The binder covered a mostly helical surface near the C-terminal end of its target, lysozyme.

Target sequence: MFRASLPGVKLTQGEYDLYMDFTYQFGITNWRSSSMRRNLLNGEYLQACNALPAWRKQAGRDCSLPQNWGPKGCKGVWTRQLERQAKCLAEQG

Starting minibinder, 74 residues: NDEEEFERLKREYAELAKRLGMKELEIVNIHPEGYAVLRLQLPDGRIIARAFLDIEEAIKFLKEQIEELRRRLQ

Computed backbone of the complex, before any changes:
């Protein structure tokens, strides 16, 4: 399903891994509606990288906010998204 | 303040990179929530990117990269 969502799009292995990892965490429905996918389909690879941080919520709470980082919080959702963005940006040559 | 220091360091990195013939690739996002994302070319030509939850850590990292460029100019 992920592969079928990007017809004609060429990705490095690093790009493939990060977007597959996103899809595993956020689901295929969110991936298909995402600005990351739309930008990739339009050949806008840098813009796709920069769309990743918008996906930062878990159960309706914004994981970028320190108030949501406690022991039962979602800091990891936020840090993983920033790590995906950094990996994405590093793949752009 | 930290924002002014960060901008000063970016200019210094760009100047040193130019003297070394590097591409000066730099993409920086400073978000209202206080995180930063840096994308830099290293002296060996590799492109790296790092995200920081705290602008102070981004400043520290950028200072380290500047010192590396200075060593290469000696």
């Amino acid at each position: 399903m992920f592969r079928a969502s990007l017809p004609g799009v060429k990705l490095t292995q690093g790009e493939y891994d990060l977007y597959m990892d996103f899809t595993y965490q956020f689901g295929i429905t969110n991936w298909r509606s995402s600005s990351m996918r739309r930008n990739l389909l339009n050949g806008e690879y840098l813009q796709a990288c920069n769309a990743l941080p918008a996906w930062r919520k878990q159960a309706g709470r914004d994981c970028s906010l320190p108030q949501n980082w406690g022991p039962k919080g979602c800091k990891g959702v936020w840090t993983r998204q920033l790590e995906r963005q950094a990996k994405c940006l590093a793949e752009q040559g | 303040n930290d924002e002014e220091e960060f901008e000063r360091l970016k200019r210094e990195y760009a100047e040193l990179a130019k003297r070394l013939g590097m591409k000066e690739l730099e993409i920086v996002n400073i978000h209202p929530e206080g995180y930063a994302v840096l994308r830099l070319q290293l002296p060996d030509g590799r492109i790296i990117a790092r995200a920081f939850l705290d602008i102070e850590e981004a400043i520290k990292f950028l200072k380290e990269q500047i010192e590396e460029l200075r060593r290469r100019l000696q």

The binder's second strand laid Tyr35 against target Trp78 and Leu82, and Arg39 against target Leu89 and Gln92. From the third strand, Ala49 met target Ala86, Leu89 and Ala90, while Ala51 met target Leu82. Structures and outcomes alike were computed, and none was confirmed by experiment. Each mutant was made by swapping binder residues in the template, the best design up to that point.

## Mutant 1

For the mutant with proline in place of Ala51, the predicted strength of binding shrank. Proline kept alanine's contact with target Leu82 and added target Glu83 and Ala86. It lacks a backbone amide hydrogen, however, and a disturbed third strand may have outweighed the added contact. Ala51 stayed.

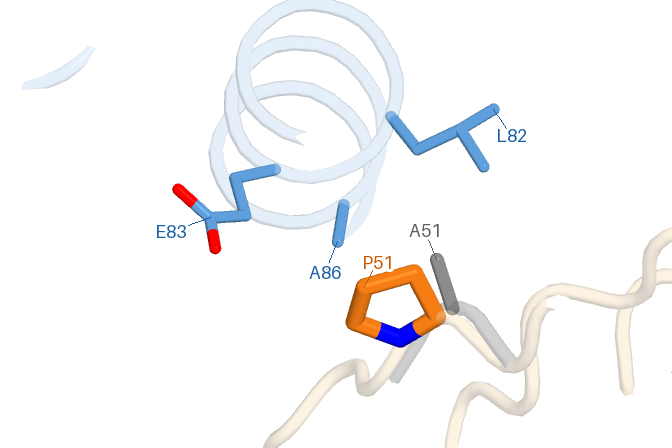
Proline (orange) in place of Ala51 (gray), with target Leu82, Glu83 and Ala86 (blue). Throughout, dashed lines are the polar contacts of just the one model drawn; the text follows the consensus of the predictions, so the two can differ.

## Mutant 2

With valine in place of Ile27 and alanine in place of Leu42, modelled binding was impaired. Ile27 had only grazed target Leu46 and Leu89, and neither Leu42 nor the new residues held a lasting contact. Shrinking these strand side chains perhaps loosened the binder's own core. Both swaps were dropped.

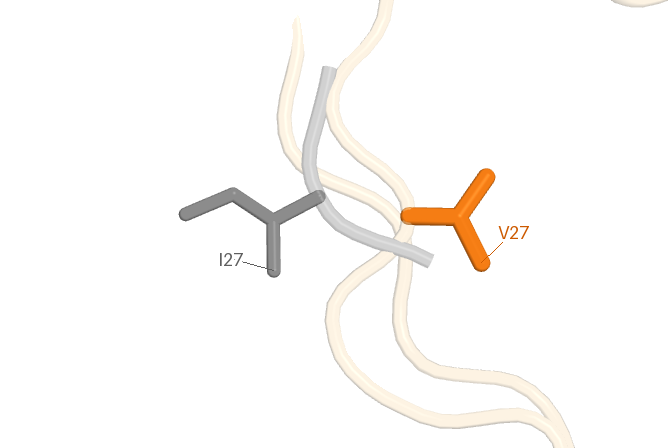
Valine in place of Ile27, with the old binder laid onto the new pose.

## Mutant 3

With serine in place of Lys23 and asparagine in place of Tyr35, predicted affinity decreased sharply relative to the template. Lys23, in a loop, had hydrogen-bonded to the backbone of target Gly93, and Tyr35 had covered target Trp78 and Leu82. The mutant could not be placed reliably, so loss of the aromatic ring was only a possible cause. The template stood.

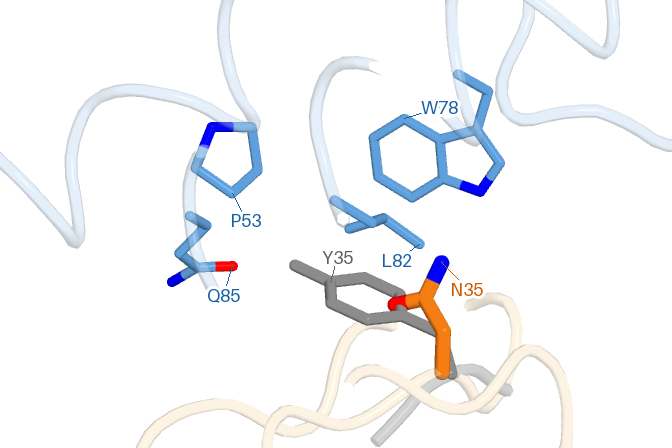
Asparagine in place of Tyr35, laid onto the template's pose, with target Pro53, Trp78, Leu82 and Gln85.

## Mutant 4

As a result of isoleucine in place of Val37 and lysine in place of Arg39, computed affinity increased. Valine had scarcely reached the helix, whereas the larger isoleucine rested on target Gln85, Ala86 and Leu89. Arginine had hydrogen-bonded to the target backbone at Leu89 and Gln92; lysine did so at Leu89 and Gly93. Binder Val28 and Ile47 also settled against target Leu89 and Ala90, respectively. Either swap could have tightened the fit, and both entered the template.

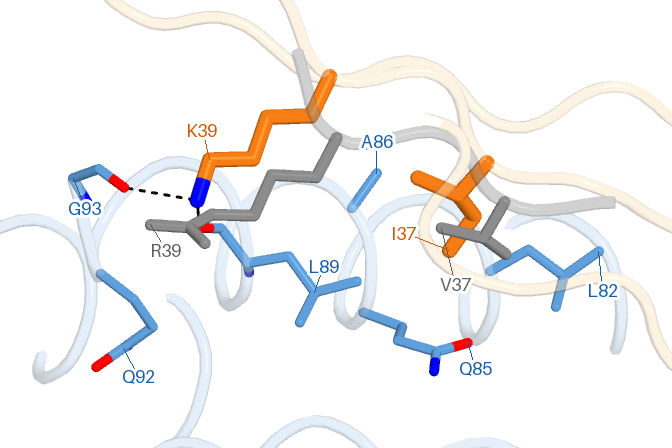
Isoleucine in place of Val37 and lysine in place of Arg39, with target Gln85, Ala86, Leu89, Gln92 and Gly93.

## Mutant 5

The mutant with leucine in place of Lys23 and methionine in place of Ile47 was predicted to be affinity-lowering. Leucine lost Lys23's by now faint contact with target Gly93. On the third strand, methionine only skimmed target Ala90 and Gly93, where isoleucine had sat closely, and binder Lys39 lost its hydrogen bond to that glycine. The hold on the target's tail seemed looser, and neither swap was kept.

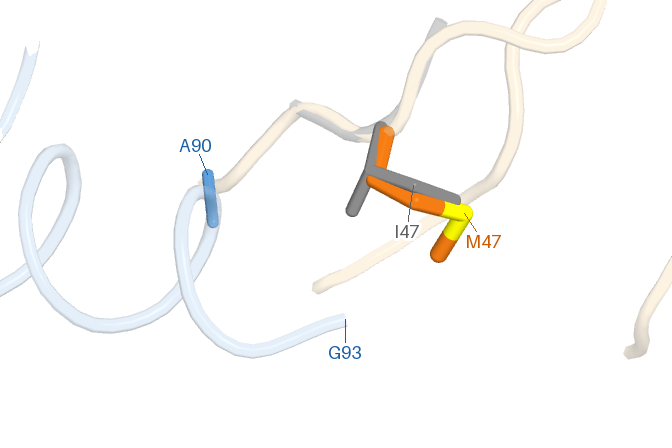
Methionine in place of Ile47, with target Ala90 and Gly93.

## Mutant 6

For the mutant with phenylalanine in place of Glu33 and lysine in place of Tyr35, the expected strength of binding shrank. Loop position 33 traded a salt bridge with target Arg56 for contact with target Ser64. Lysine reproduced neither tyrosine's packing against target Trp78 and Leu82 nor its hydrogen bond to target Gln85. A flexible, charged chain probably suited that nonpolar patch poorly, though the swaps were not separated. Both were discarded.

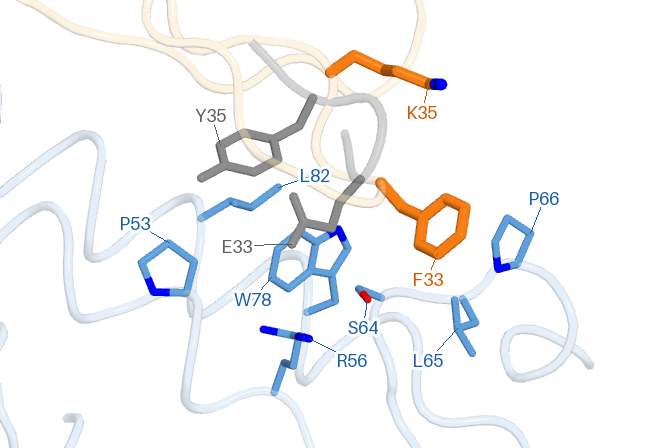
Phenylalanine in place of Glu33 and lysine in place of Tyr35, with target Arg56, Ser64, Trp78 and Leu82.

## Mutant 7

With histidine in place of Asn29 and isoleucine in place of Tyr35, predicted binding was impaired. On the first strand, histidine hydrogen-bonded to target Asn50, which asparagine had only brushed, and binder His31 picked up target Leu82 and Gln85. But isoleucine hardly reached target Trp78 and Leu82, and binder Lys39 lost its bond to target Gly93. The losses apparently outweighed the gains, and the template was unchanged.

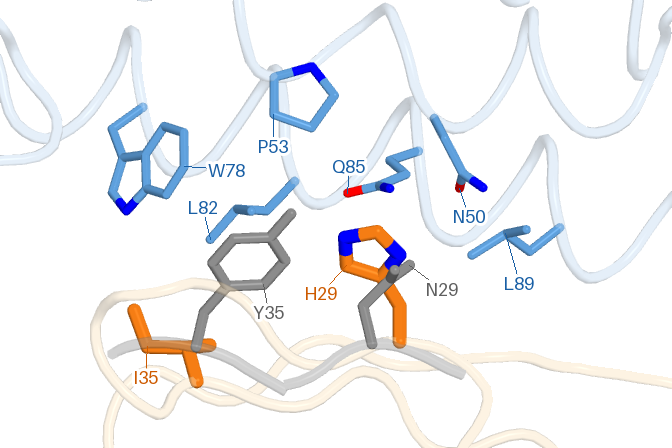
Histidine in place of Asn29 and isoleucine in place of Tyr35, with target Asn50, Trp78, Leu82 and Gln85.

## Mutant 8

With alanine in place of Lys39, modelled affinity fell far below the template's. Alanine still touched target Leu89, but the hydrogen bonds to the target backbone at Leu89 and Gly93 vanished, as did binder Ile37's contact with target Ala86. A helix's C-terminal end exposes carbonyl oxygens, and this lone swap suggested that a long, positive donor reaching them mattered greatly. Lys39 stayed.

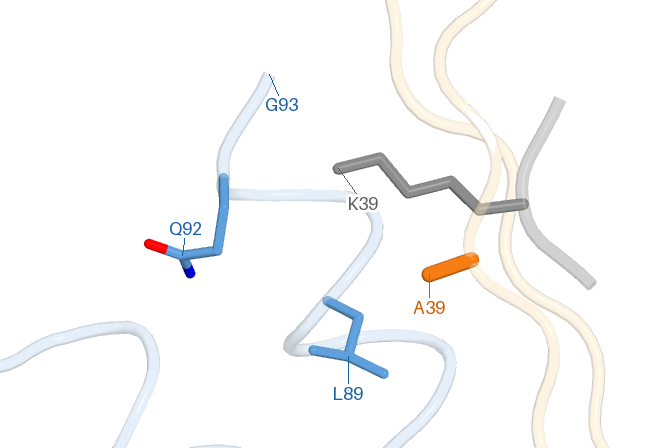
Alanine in place of Lys39, with target Leu89, Gln92 and Gly93.

## Mutant 9

As a result of leucine in place of Met22, predicted affinity increased. Neither side chain at this loop position stayed in touch with the target. Elsewhere, binder Tyr35 gained packing against target Gln85, while binder Val28 eased off target Leu89. The effect was presumably indirect, and Leu22 joined the template.

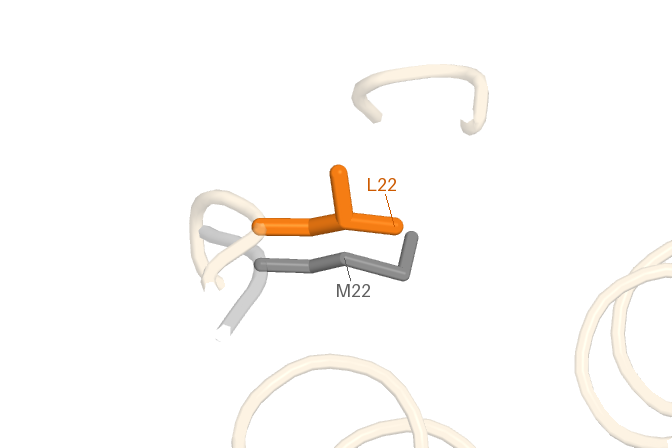
Leucine in place of Met22, with no target residue near enough to draw.

## Mutant 10

The mutant with leucine in place of Glu33 and lysine in place of Arg50 was computed to be affinity-enhancing. Leucine gave up the salt bridge to target Arg56 but stayed against target Trp78. On the third strand, lysine just grazed target Ala86, as arginine had. A nonpolar neighbour may have suited the tryptophan ring better, although neither swap was tested alone. Both were carried forward.

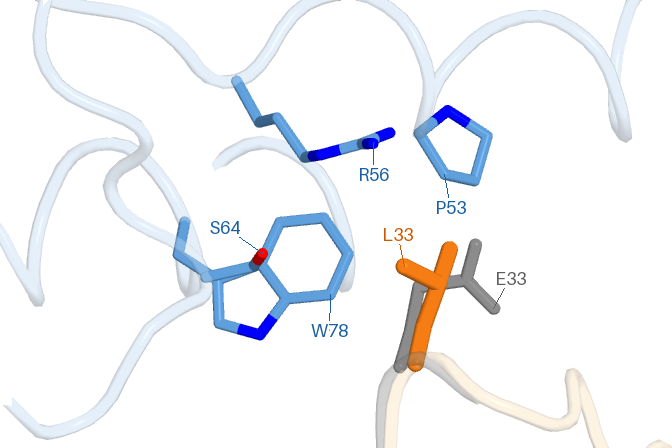
Leucine in place of Glu33, with target Pro53, Arg56, Ser64 and Trp78.

## Mutant 11

For the mutant with isoleucine in place of Tyr35 alone, the predicted strength of binding shrank. Isoleucine retained target Trp78 but lost target Leu82 and Gln85, hydrogen bond included, and binder Leu53 slipped off the tryptophan. Hydrophobicity seemed insufficient without tyrosine's reach and hydroxyl, in line with the earlier mutants at this position. Tyr35 remained.

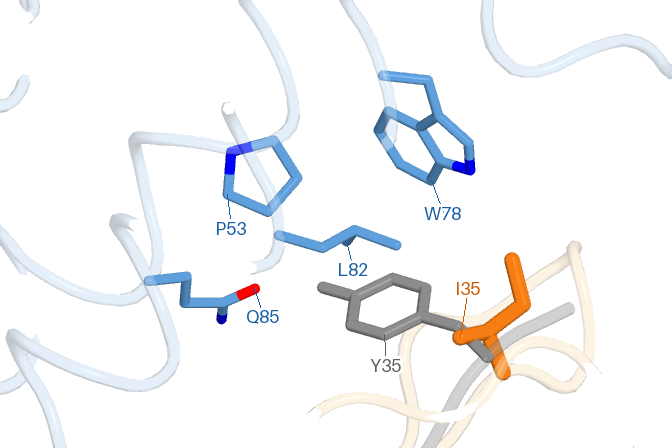
Isoleucine in place of Tyr35, with target Pro53, Trp78, Leu82 and Gln85.

## Mutant 12

With isoleucine in place of Val28 and tyrosine in place of Leu40, modelled binding was severely impaired. Position 28 lost a marginal contact with target Leu89, and position 40 had no stable contact before or after. Binder Leu53 left target Leu82 for Thr79, and binder Leu33 gained target Arg56. These shifts hardly explained so large a drop; the bulkier residues may have strained the binder's fold. Neither was kept.

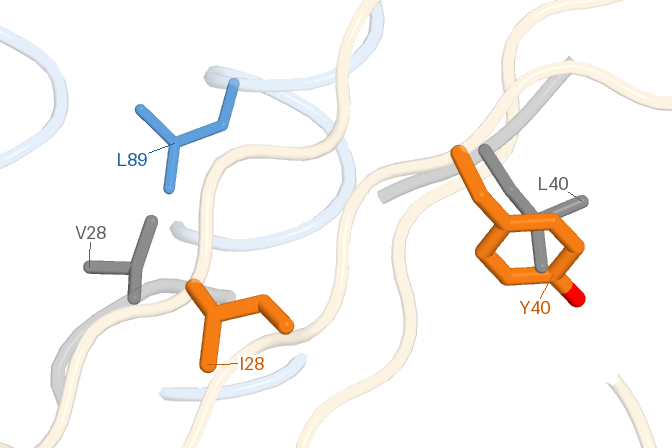
Isoleucine in place of Val28 and tyrosine in place of Leu40, with target Leu89.

## Mutant 13

With leucine in place of Ile37 and arginine in place of Leu53, expected affinity decreased steeply against the template. Ile37 had rested on target Gln85, Ala86 and Leu89, and loop residue Leu53 on target Trp69, Trp78 and Leu82. No trustworthy pose emerged. A charge among those nonpolar residues was a plausible cause, as was losing isoleucine's strand-favoring branched shape. Both swaps were dropped.

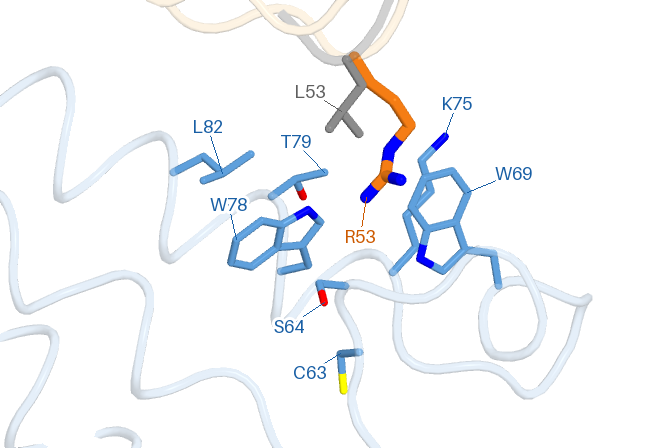
Arginine in place of Leu53, laid onto the template's pose, with target Trp69, Lys75, Trp78, Thr79 and Leu82.

## Mutant 14

As a result of asparagine in place of Ile30, predicted affinity increased. This first-strand isoleucine had lightly touched target Gln85, whereas asparagine made no lasting contact, and binder Ala49 lost target Ala90. The contacts did not explain the gain. Asn30 entered the template.

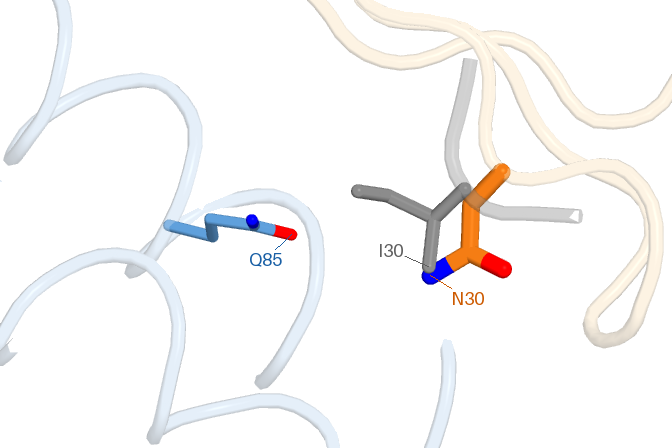
Asparagine in place of Ile30, with target Gln85.

## Mutant 15

The mutant with lysine in place of Ile37 and tyrosine in place of Lys50 was predicted to be strongly affinity-lowering. Its position on the target was too uncertain to read contacts from. Binder Lys50 had been peripheral, but Ile37 had lain squarely on target Gln85, Ala86 and Leu89, so burying a charge there was the likelier, though unproven, cause. The template stood.

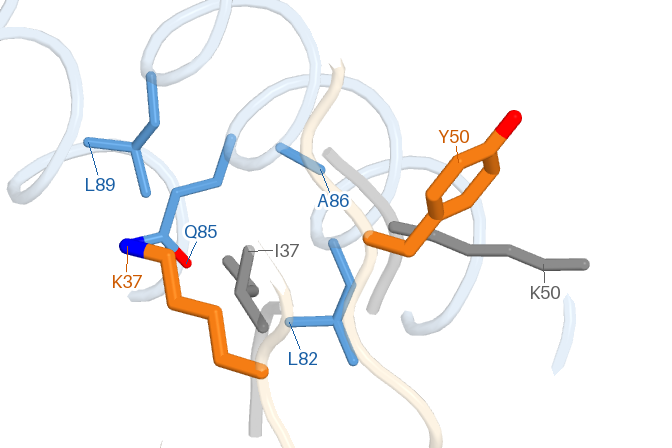
Lysine in place of Ile37 and tyrosine in place of Lys50, laid onto the template's pose, with target Leu82, Gln85, Ala86 and Leu89.

## Mutant 16

For the mutant with asparagine in place of Ile48, the computed strength of binding persisted at about the same level. Both side chains merely brushed target Ala90, which binder Ala49 regained. This third-strand position seemed to contribute little to the interface, and the swap was not adopted.

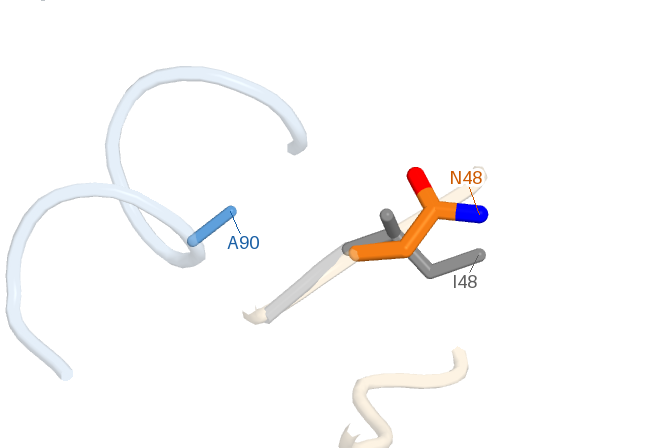
Asparagine in place of Ile48, with target Ala90.

## The final design

Mutant 14 was the best overall, with a confidently modelled interface and far better predicted binding than the start. It carried the new residues Leu22, Asn30, Leu33, Ile37, Lys39 and Lys50.

Final sequence: NDEEEFERLKREYAELAKRLGLKELEIVNNHPLGYAILKLQLPDGRIIAKAFLDIEEAIKFLKEQIEELRRRLQ

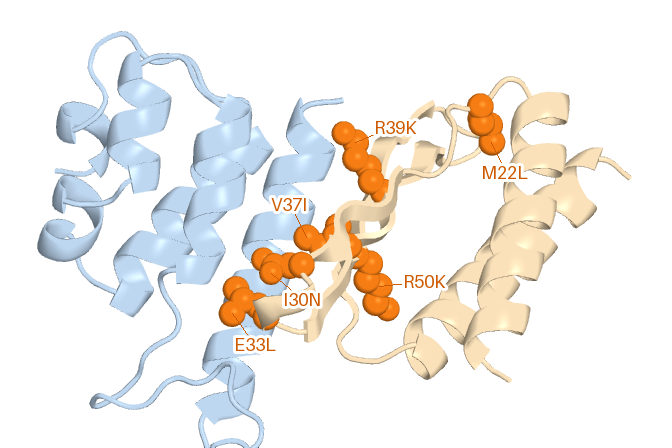
The final complex, with the target pale blue, the binder pale orange and side chains that differ from the start as orange spheres.

The predictions favored a largely nonpolar sheet face laid along the target's last helix, led by the binder's second strand. Position 35 did best as tyrosine, covering target Trp78 and Leu82 and hydrogen-bonding to target Gln85. Position 37 suited a branched hydrophobe, isoleucine, against target Gln85, Ala86 and Leu89. Position 39 called for a long, positive donor to the target backbone at Leu89 and Gly93.

Around these, the favored design had aliphatic side chains: Leu33 on target Trp78, Leu53 on target Trp69 and Leu82, Ile47 on target Ala90 and Gly93, and small Ala49 and Ala51 against the helix. Binder Leu22 and Asn30 helped without steady contact, and the salt bridge to target Arg56 was dispensable.

The predictions disfavored replacing binder Tyr35, truncating Lys39 or putting proline at 51. On the weaker evidence of paired swaps, they also argued against positive charge at binder positions 37 and 53, and against resizing the strand residues at 27, 28, 40 and 42.